# Mutating a nanobody against a DUF1858 protein

The starting design was a 113-residue nanobody (VHH) that sat against a mostly helical patch of its target, a DUF1858 domain-containing protein from Bacillota. Every structure and every effect on binding described here was predicted by a model, and none was measured.

Target sequence: MEKVLNIHESIFDMVSRHPEVVGIMVELGFKDIAKPGMLQTAGRIMTLSKGMKLKKMNMETVRLTFQQHGFHVIE

Starting nanobody: DVQLQASGGGSVQAGGSLRLSCVASQNVSDFVVMGWYRQVPGSQRERVALIFRDDTYYAGSVEGRFTISRDNAKNSIYLQMNNLKPEDSAVYYCRAIDENIYWGQGTQVTVSS

Here is the predicted structure of the unmutated complex.
Amino acid sequence: MEKVLNIHESIFDMVSRHPEVVGIMVELGFKDIAKPGMLQTAGRIMTLSKGMKLKKMNMETVRLTFQQHGFHVIE
Amino acid sequence: DVQLQASGGGSVQAGGSLRLSCVASQNVSDFVVMGWYRQVPGSQRERVALIFRDDTYYAGSVEGRFTISRDNAKNSIYLQMNNLKPEDSAVYYCRAIDENIYWGQGTQVTVSS
């Protein structure tokens, strides 16, 4: 069964269900989320959609990267 | 620069046990995620087990048979593999994540019928 990732879910909730997402986010350039305490604080209000806007990331790049790791991305 | 050194692979008959070790060049408590992946030729690396914070997570195919653990005093994580099956044969890699991603070298596990 394909794993599902919603770009509007908080990063904290996303990682709590699928901790492998941390590595994918670092690979994509979202390195701050891996800093001490960030998941428990900023990660509870930050979402992938907000992070993509802040870093001006292409949605297709994000979708393809997560698909390579077995995730189906929902916008 | 972070170095990860994996060891403990080998050959064992089905039903046997092996224990893999991964020693880090820094405190293992400094990583947000650590874990083990495995790869058979021609396939992508697949997740076997992870430690995130103080919780452990396993692939369904190994749950109940494999145990990941961490020993902060030895800067190490381990993978205890019990009741090994031929389909567990693979190269096993440890991985650690802080703001960067680090991989160890592989250690071969071969399980014969």

Residues are numbered sequentially along each chain, not by an antibody scheme. All three binding loops (CDRs) met the target. In CDR1, Val32 and Val33 rested on target Ala34 and Val22. In CDR2, Leu50, Phe52 and Tyr57 gathered around target Pro19, while Arg53 reached target Gln40. In CDR3, Ile97 and Ile101 lay along the target helix between Val22 and Glu27, and Glu99 formed a salt bridge with target Lys35. Framework Arg47 formed another with target Glu20.

All mutations were in the nanobody. Each variant was built on and compared with the best design so far, called the parent.

## Tyr57 to Val, Glu99 to Trp and Asn100 to Gln

Tyr57 lay against target Pro19, Glu99 paired with target Lys35, and Asn100 grazed target Val26 and Lys31. Changing all three reduced predicted binding, and the model could not place the variant reliably. Loss of the salt bridge is a plausible cause, but the mutations cannot be judged separately.

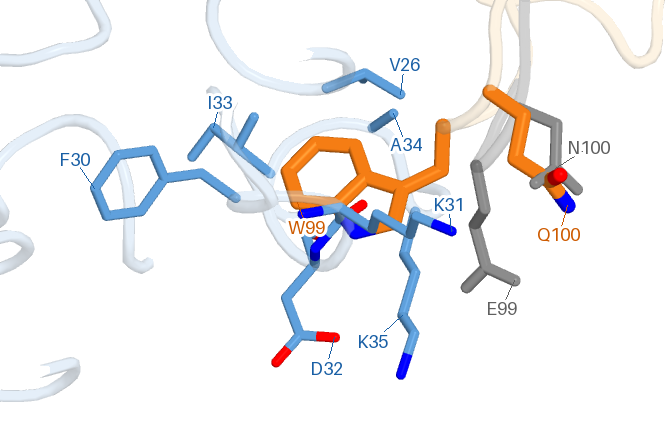
Glu99 to Trp and Asn100 to Gln overlaid on the parent's pose, with old side chains gray, new ones orange and target residues, including Val26, Lys31 and Lys35, blue. These views use one predicted model apiece and draw its polar contacts as dashes; some don't hold up in repeat predictions, and the text doesn't count them.

## Asp98 to Gly

Asp98, in CDR3, made only glancing contact with target Val26 and Ala34. The glycine variant came out behind in the prediction, with an uncertain pose. Glycine lacks a side chain and frees the backbone, so it may have loosened the loop between Ile97 and Glu99.

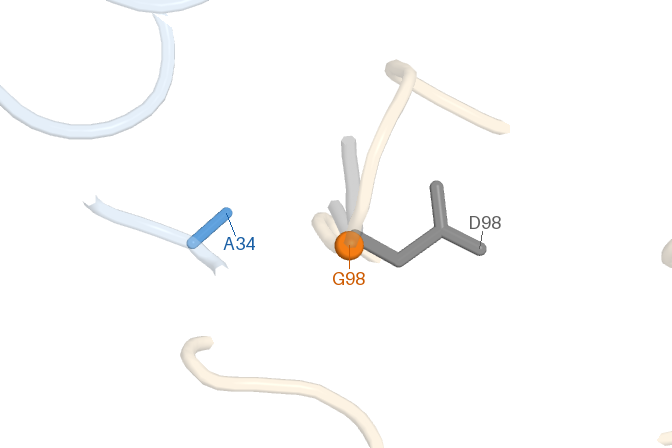
Asp98 to Gly beside target Ala34.

## Phe52 to Ile, Glu99 to Tyr and Ile101 to Gln

Phe52 contacted target Val15, Pro19 and Leu39, Glu99 bridged to target Lys35, and Ile101 covered target Gly23, Val26 and Glu27. By the model, this variant was far less likely to bind. No dependable pose emerged. An aromatic ring, a charge pair and a nonpolar side chain had gone together, and any of them could have mattered.

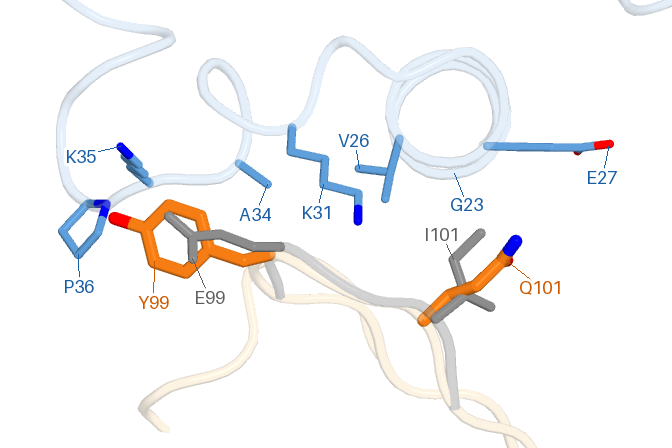
Glu99 to Tyr and Ile101 to Gln overlaid on the parent's pose, near target Gly23, Val26, Glu27 and Lys35.

## Val33 to Phe

Val33 sat against target Val22. With phenylalanine there, predicted affinity decreased sharply, and the model found no convincing arrangement of the complex. Both residues are nonpolar, which suggests that the ring was too large for the space.

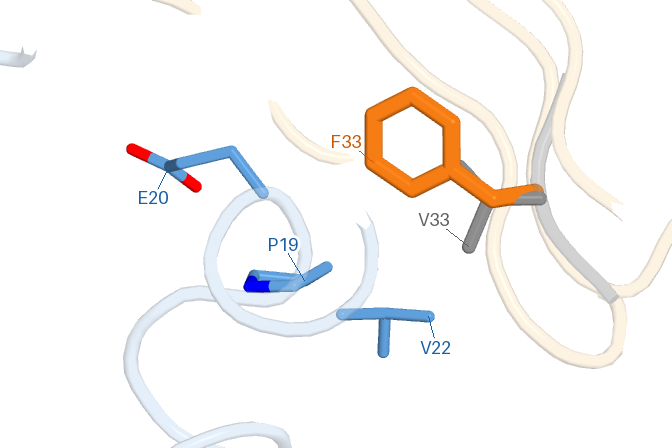
Val33 to Phe with target Pro19, Glu20 and Val22.

## Arg95 to Tyr

Arg95, at the base of CDR3, only brushed target Gly23. Tyrosine put the variant far behind in the prediction and left its placement uncertain. So slight a contact does not explain the loss, although arginine may have supported the loop's shape.

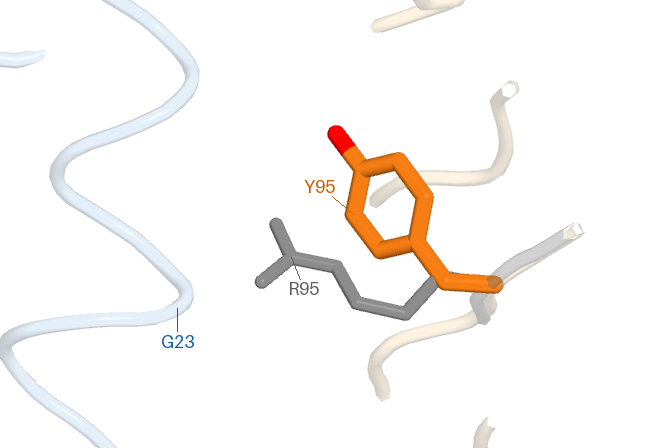
Arg95 to Tyr overlaid on the parent's pose, near target Gly23.

## Asp98 to Ser

Asp98, which skimmed target Val26 and Ala34, was exchanged for a small, neutral residue. Predicted binding was essentially unchanged, and the parent was retained. Serine kept the same light contacts, and nanobody Asn100 gained a hydrogen bond to target Lys31. The negative charge at position 98 therefore seemed dispensable.

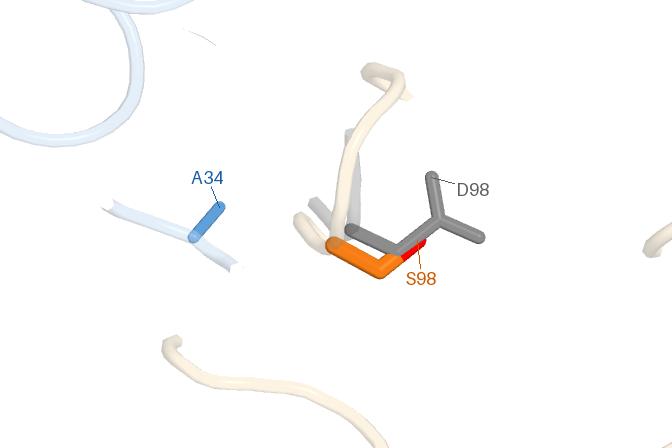
Asp98 to Ser beside target Ala34.

## Arg53 to Asn

Arg53, in CDR2, leaned against target Gln40. Asparagine improved predicted binding, and this variant became the parent. Asn53 formed a hydrogen bond with the same glutamine. Amides can both donate and accept hydrogen bonds, and a shorter, uncharged side chain may have suited this spot better than a long, flexible cation.

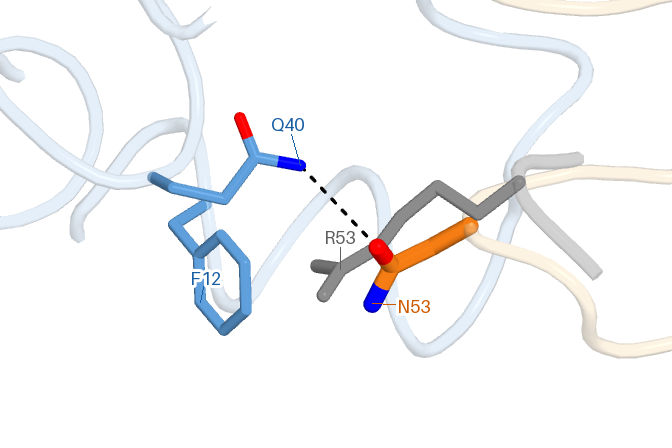
Arg53 to Asn with target Phe12 and Gln40.

## Asn100 to Arg

Asn100 lay just within reach of target Val26 and Lys31. The arginine variant was less likely to bind, by the model. Arg100 made no lasting contact with the target, perhaps because its positive charge kept it away from that lysine.

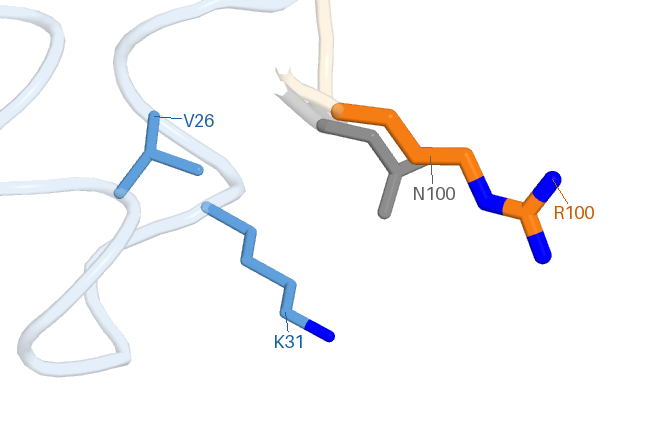
Asn100 to Arg with target Val26 and Lys31.

## Tyr57 to Asp

In this parent, Tyr57 rested on target Pro19 and hydrogen-bonded to the backbone of target Ser16. Aspartate greatly reduced predicted binding. It kept the proline contact but lost the hydrogen bond and brought a negative charge close to target Glu20, making repulsion a likely cause. Elsewhere in the nanobody, Asn53 lost its hydrogen bond and Arg47 approached the like-charged target Lys3, although Ile101 gained contact with target Glu27.

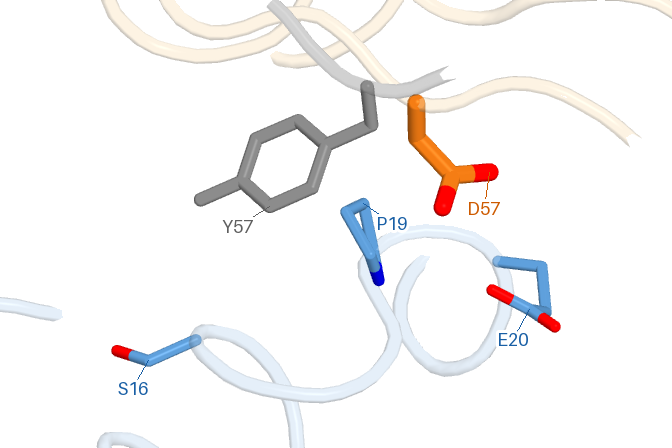
Tyr57 to Asp with target Ser16, Pro19 and Glu20.

## Asp30 to Ser, Asn53 to Leu and Asp98 to Asn

Asp30, in CDR1, had no persistent target contact, Asn53 hydrogen-bonded to target Gln40, and Asp98 grazed target Val26 and Ala34. Predicted affinity increased, and all three mutations were carried forward.

Leu53 gave up the hydrogen bond but nestled against target Phe12 as well as Gln40. Ser30 brushed target Pro36, Asn98 kept the old light contacts, and Ile101 gained contact with target Glu27. Leucine against an aromatic ring offers a reasonable hydrophobic explanation, but no variant isolated its contribution.

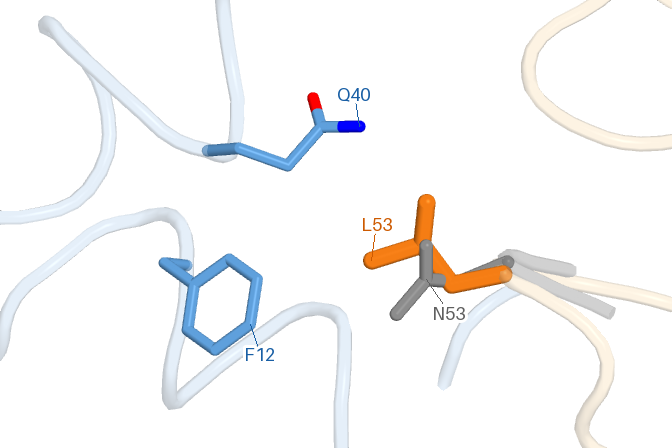
Asn53 to Leu with target Phe12 and Gln40.

## Tyr57 to Asn

Tyr57 now lay against target Ser16 and Pro19, still hydrogen-bonded to the serine's backbone. The asparagine variant came out about level in the prediction and was not adopted. Asn57 kept only the proline contact, while Arg47 gained contact with target Glu20 and Arg95 formed a salt bridge with target Glu27. Since asparagine resembles aspartate in size, the earlier loss probably owed more to charge than to removal of the ring.

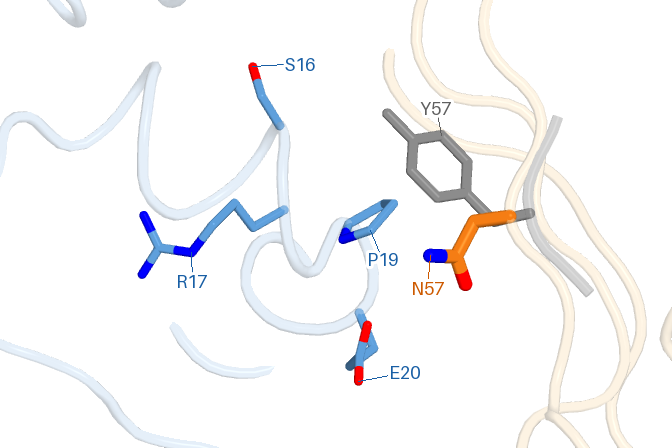
Tyr57 to Asn with target Ser16, Arg17, Pro19 and Glu20.

## Asp55 to Asn

Asp55, in CDR2, made no consistent contact with the target. With asparagine, the variant came out ahead in the prediction and became the parent. Asn55 also stayed clear of the target, but Val33 gained contact with target Pro19, and Arg47 with target Glu20. The effect was presumably indirect, arising from loop shape or overall charge.

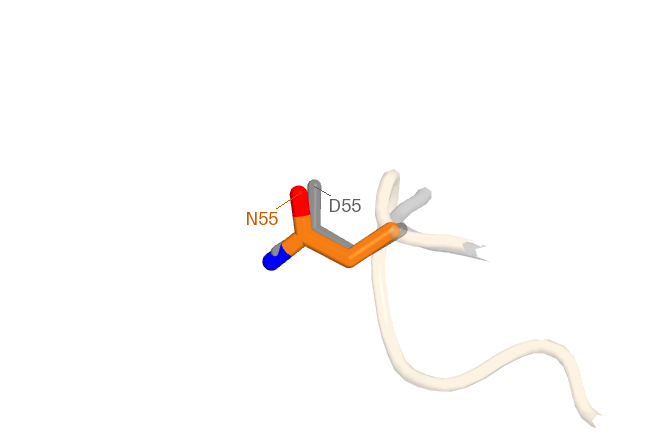
Asp55 to Asn, with no target residue near enough to be drawn.

## Val33 to Thr

Val33 touched target Pro19 and Val22 in this parent. Threonine, which swaps a methyl group for a hydroxyl, made the nanobody far less likely to bind, by the model. Thr33 held neither contact. Although Phe52 gained target Val22, it lost target Ser16, while Arg47 and Leu53 lost their close contacts with target Glu20 and Phe12, respectively. Because threonine has nearly the shape of valine, polarity was the probable cause.

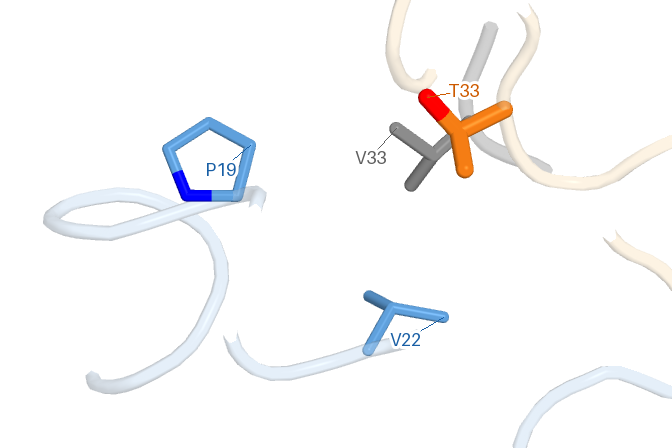
Val33 to Thr with target Pro19 and Val22.

## Val32 to Phe

Val32 rested on target Ala34. Predicted affinity decreased steeply with phenylalanine, and the model could not settle on a pose. As at position 33, a bulky ring probably could not fit where CDR1 closely approached the target.

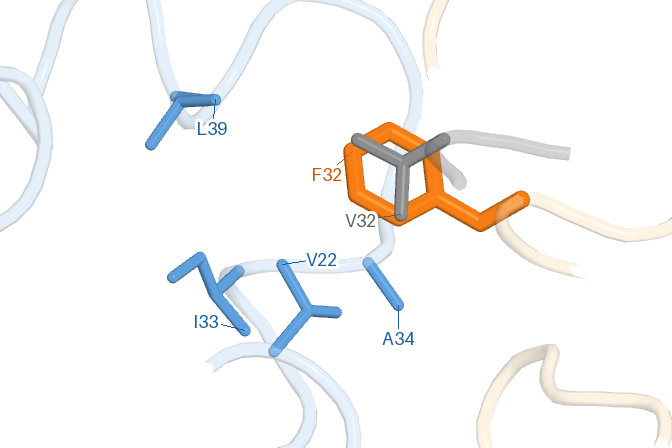
Val32 to Phe with target Val22, Ile33, Ala34 and Leu39.

## Asn98 to Val

Asn98 made only marginal contact with target Val26 and Ala34. Predicted binding improved with valine, and the mutation was kept. Val98 sat against target Pro36, the backbone of Glu99 hydrogen-bonded to that of target Ala34, and Asn100 hydrogen-bonded to target Lys31. Valine offers a nonpolar surface to proline, and its branched side chain restricts the backbone. It may thus have steadied a loop that glycine had loosened.

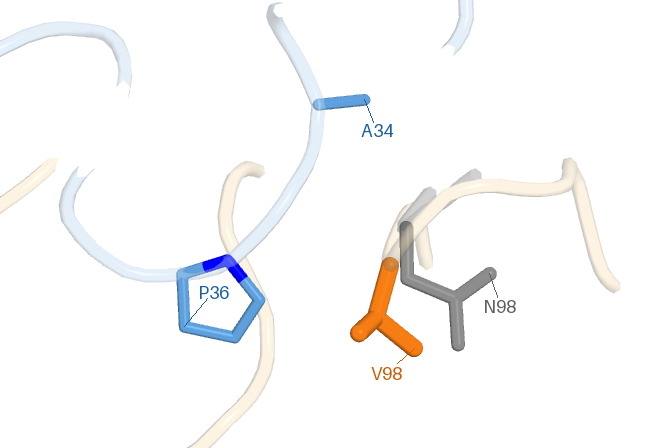
Asn98 to Val with target Ala34 and Pro36.

## Ser30 to Lys, Val32 to Ala and Ile97 to Ser

Ser30 grazed target Pro36, Val32 met target Ala34, and Ile97 lay against target Val22. The triple variant fell far behind in the prediction and had no reliable pose. Trimming two nonpolar side chains may have left gaps at the interface, though the added lysine could also have contributed.

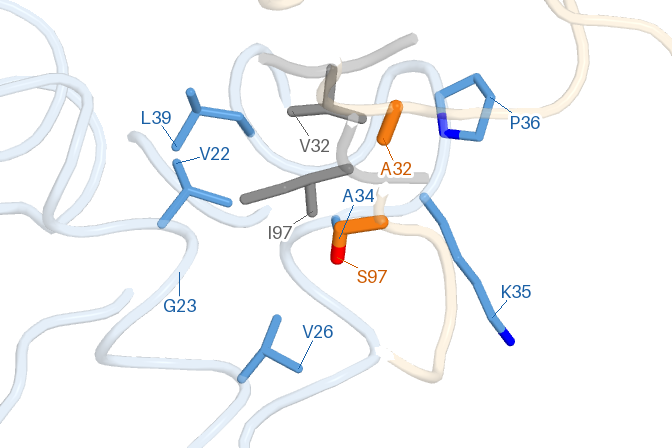
Val32 to Ala and Ile97 to Ser among target residues including Val22, Val26, Ala34 and Pro36.

## Ile101 to Lys

Ile101 covered target Gly23, Val26 and Glu27. Lysine strongly reduced predicted binding, leaving the model unsure where the nanobody sat. Although lysine might have paired with the glutamate, the helix surface formed by glycine and valine probably favored a nonpolar partner.

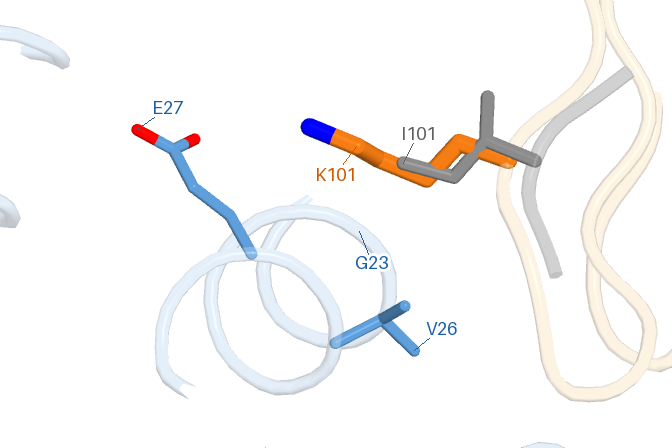
Ile101 to Lys with target Gly23, Val26 and Glu27.

## The final design: Asp30 to Ser, Arg53 to Leu, Asp55 to Asn and Asp98 to Val

The best design was the variant that introduced Val98, which also carried Ser30, Leu53 and Asn55. By the model, it was far more likely to bind than the starting nanobody, and its interface was predicted with confidence.

Final nanobody: DVQLQASGGGSVQAGGSLRLSCVASQNVSSFVVMGWYRQVPGSQRERVALIFLDNTYYAGSVEGRFTISRDNAKNSIYLQMNNLKPEDSAVYYCRAIVENIYWGQGTQVTVSS

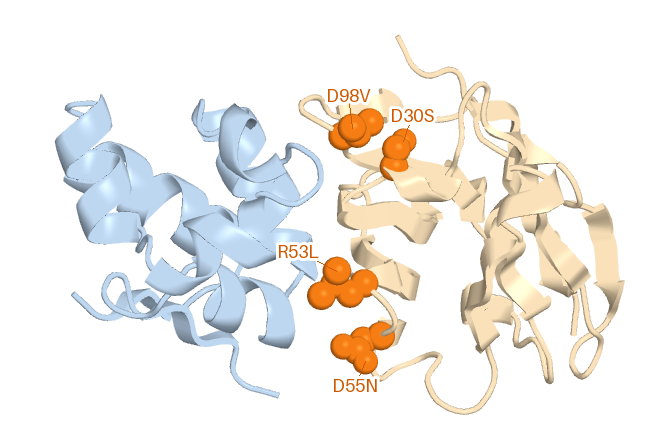
The final complex, with the target pale blue, the nanobody pale orange and side chains that differ from the start shown as orange spheres.

## What this target wants from a binder

The predictions favor a closely fitted nonpolar center. Nanobody Val32 meets target Ala34, Val33 and Ile97 meet target Val22, Leu50 and Phe52 flank target Pro19, and Ile101 covers target Gly23 and Val26. Single mutations support compact side chains at positions 32 and 33 and nonpolar ones at 33 and 101. Phe52 and Ile97 were changed only in combinations, and Leu50 not at all, so their requirements are less certain.

Around this center, the model favors valine at 98 against target Pro36, an uncharged residue at 53 near target Phe12 and Gln40, and asparagine over aspartate at 55. The best design also retains the salt bridges from Arg47 to target Glu20 and from Glu99 to target Lys35, though neither was tested alone. Position 57 accepts tyrosine or asparagine.

The predictions argue against bulky rings at nanobody positions 32 and 33, a hydroxyl at 33, a negative charge at 57, tyrosine in place of Arg95, glycine at 98, and a positive charge at 100 or 101.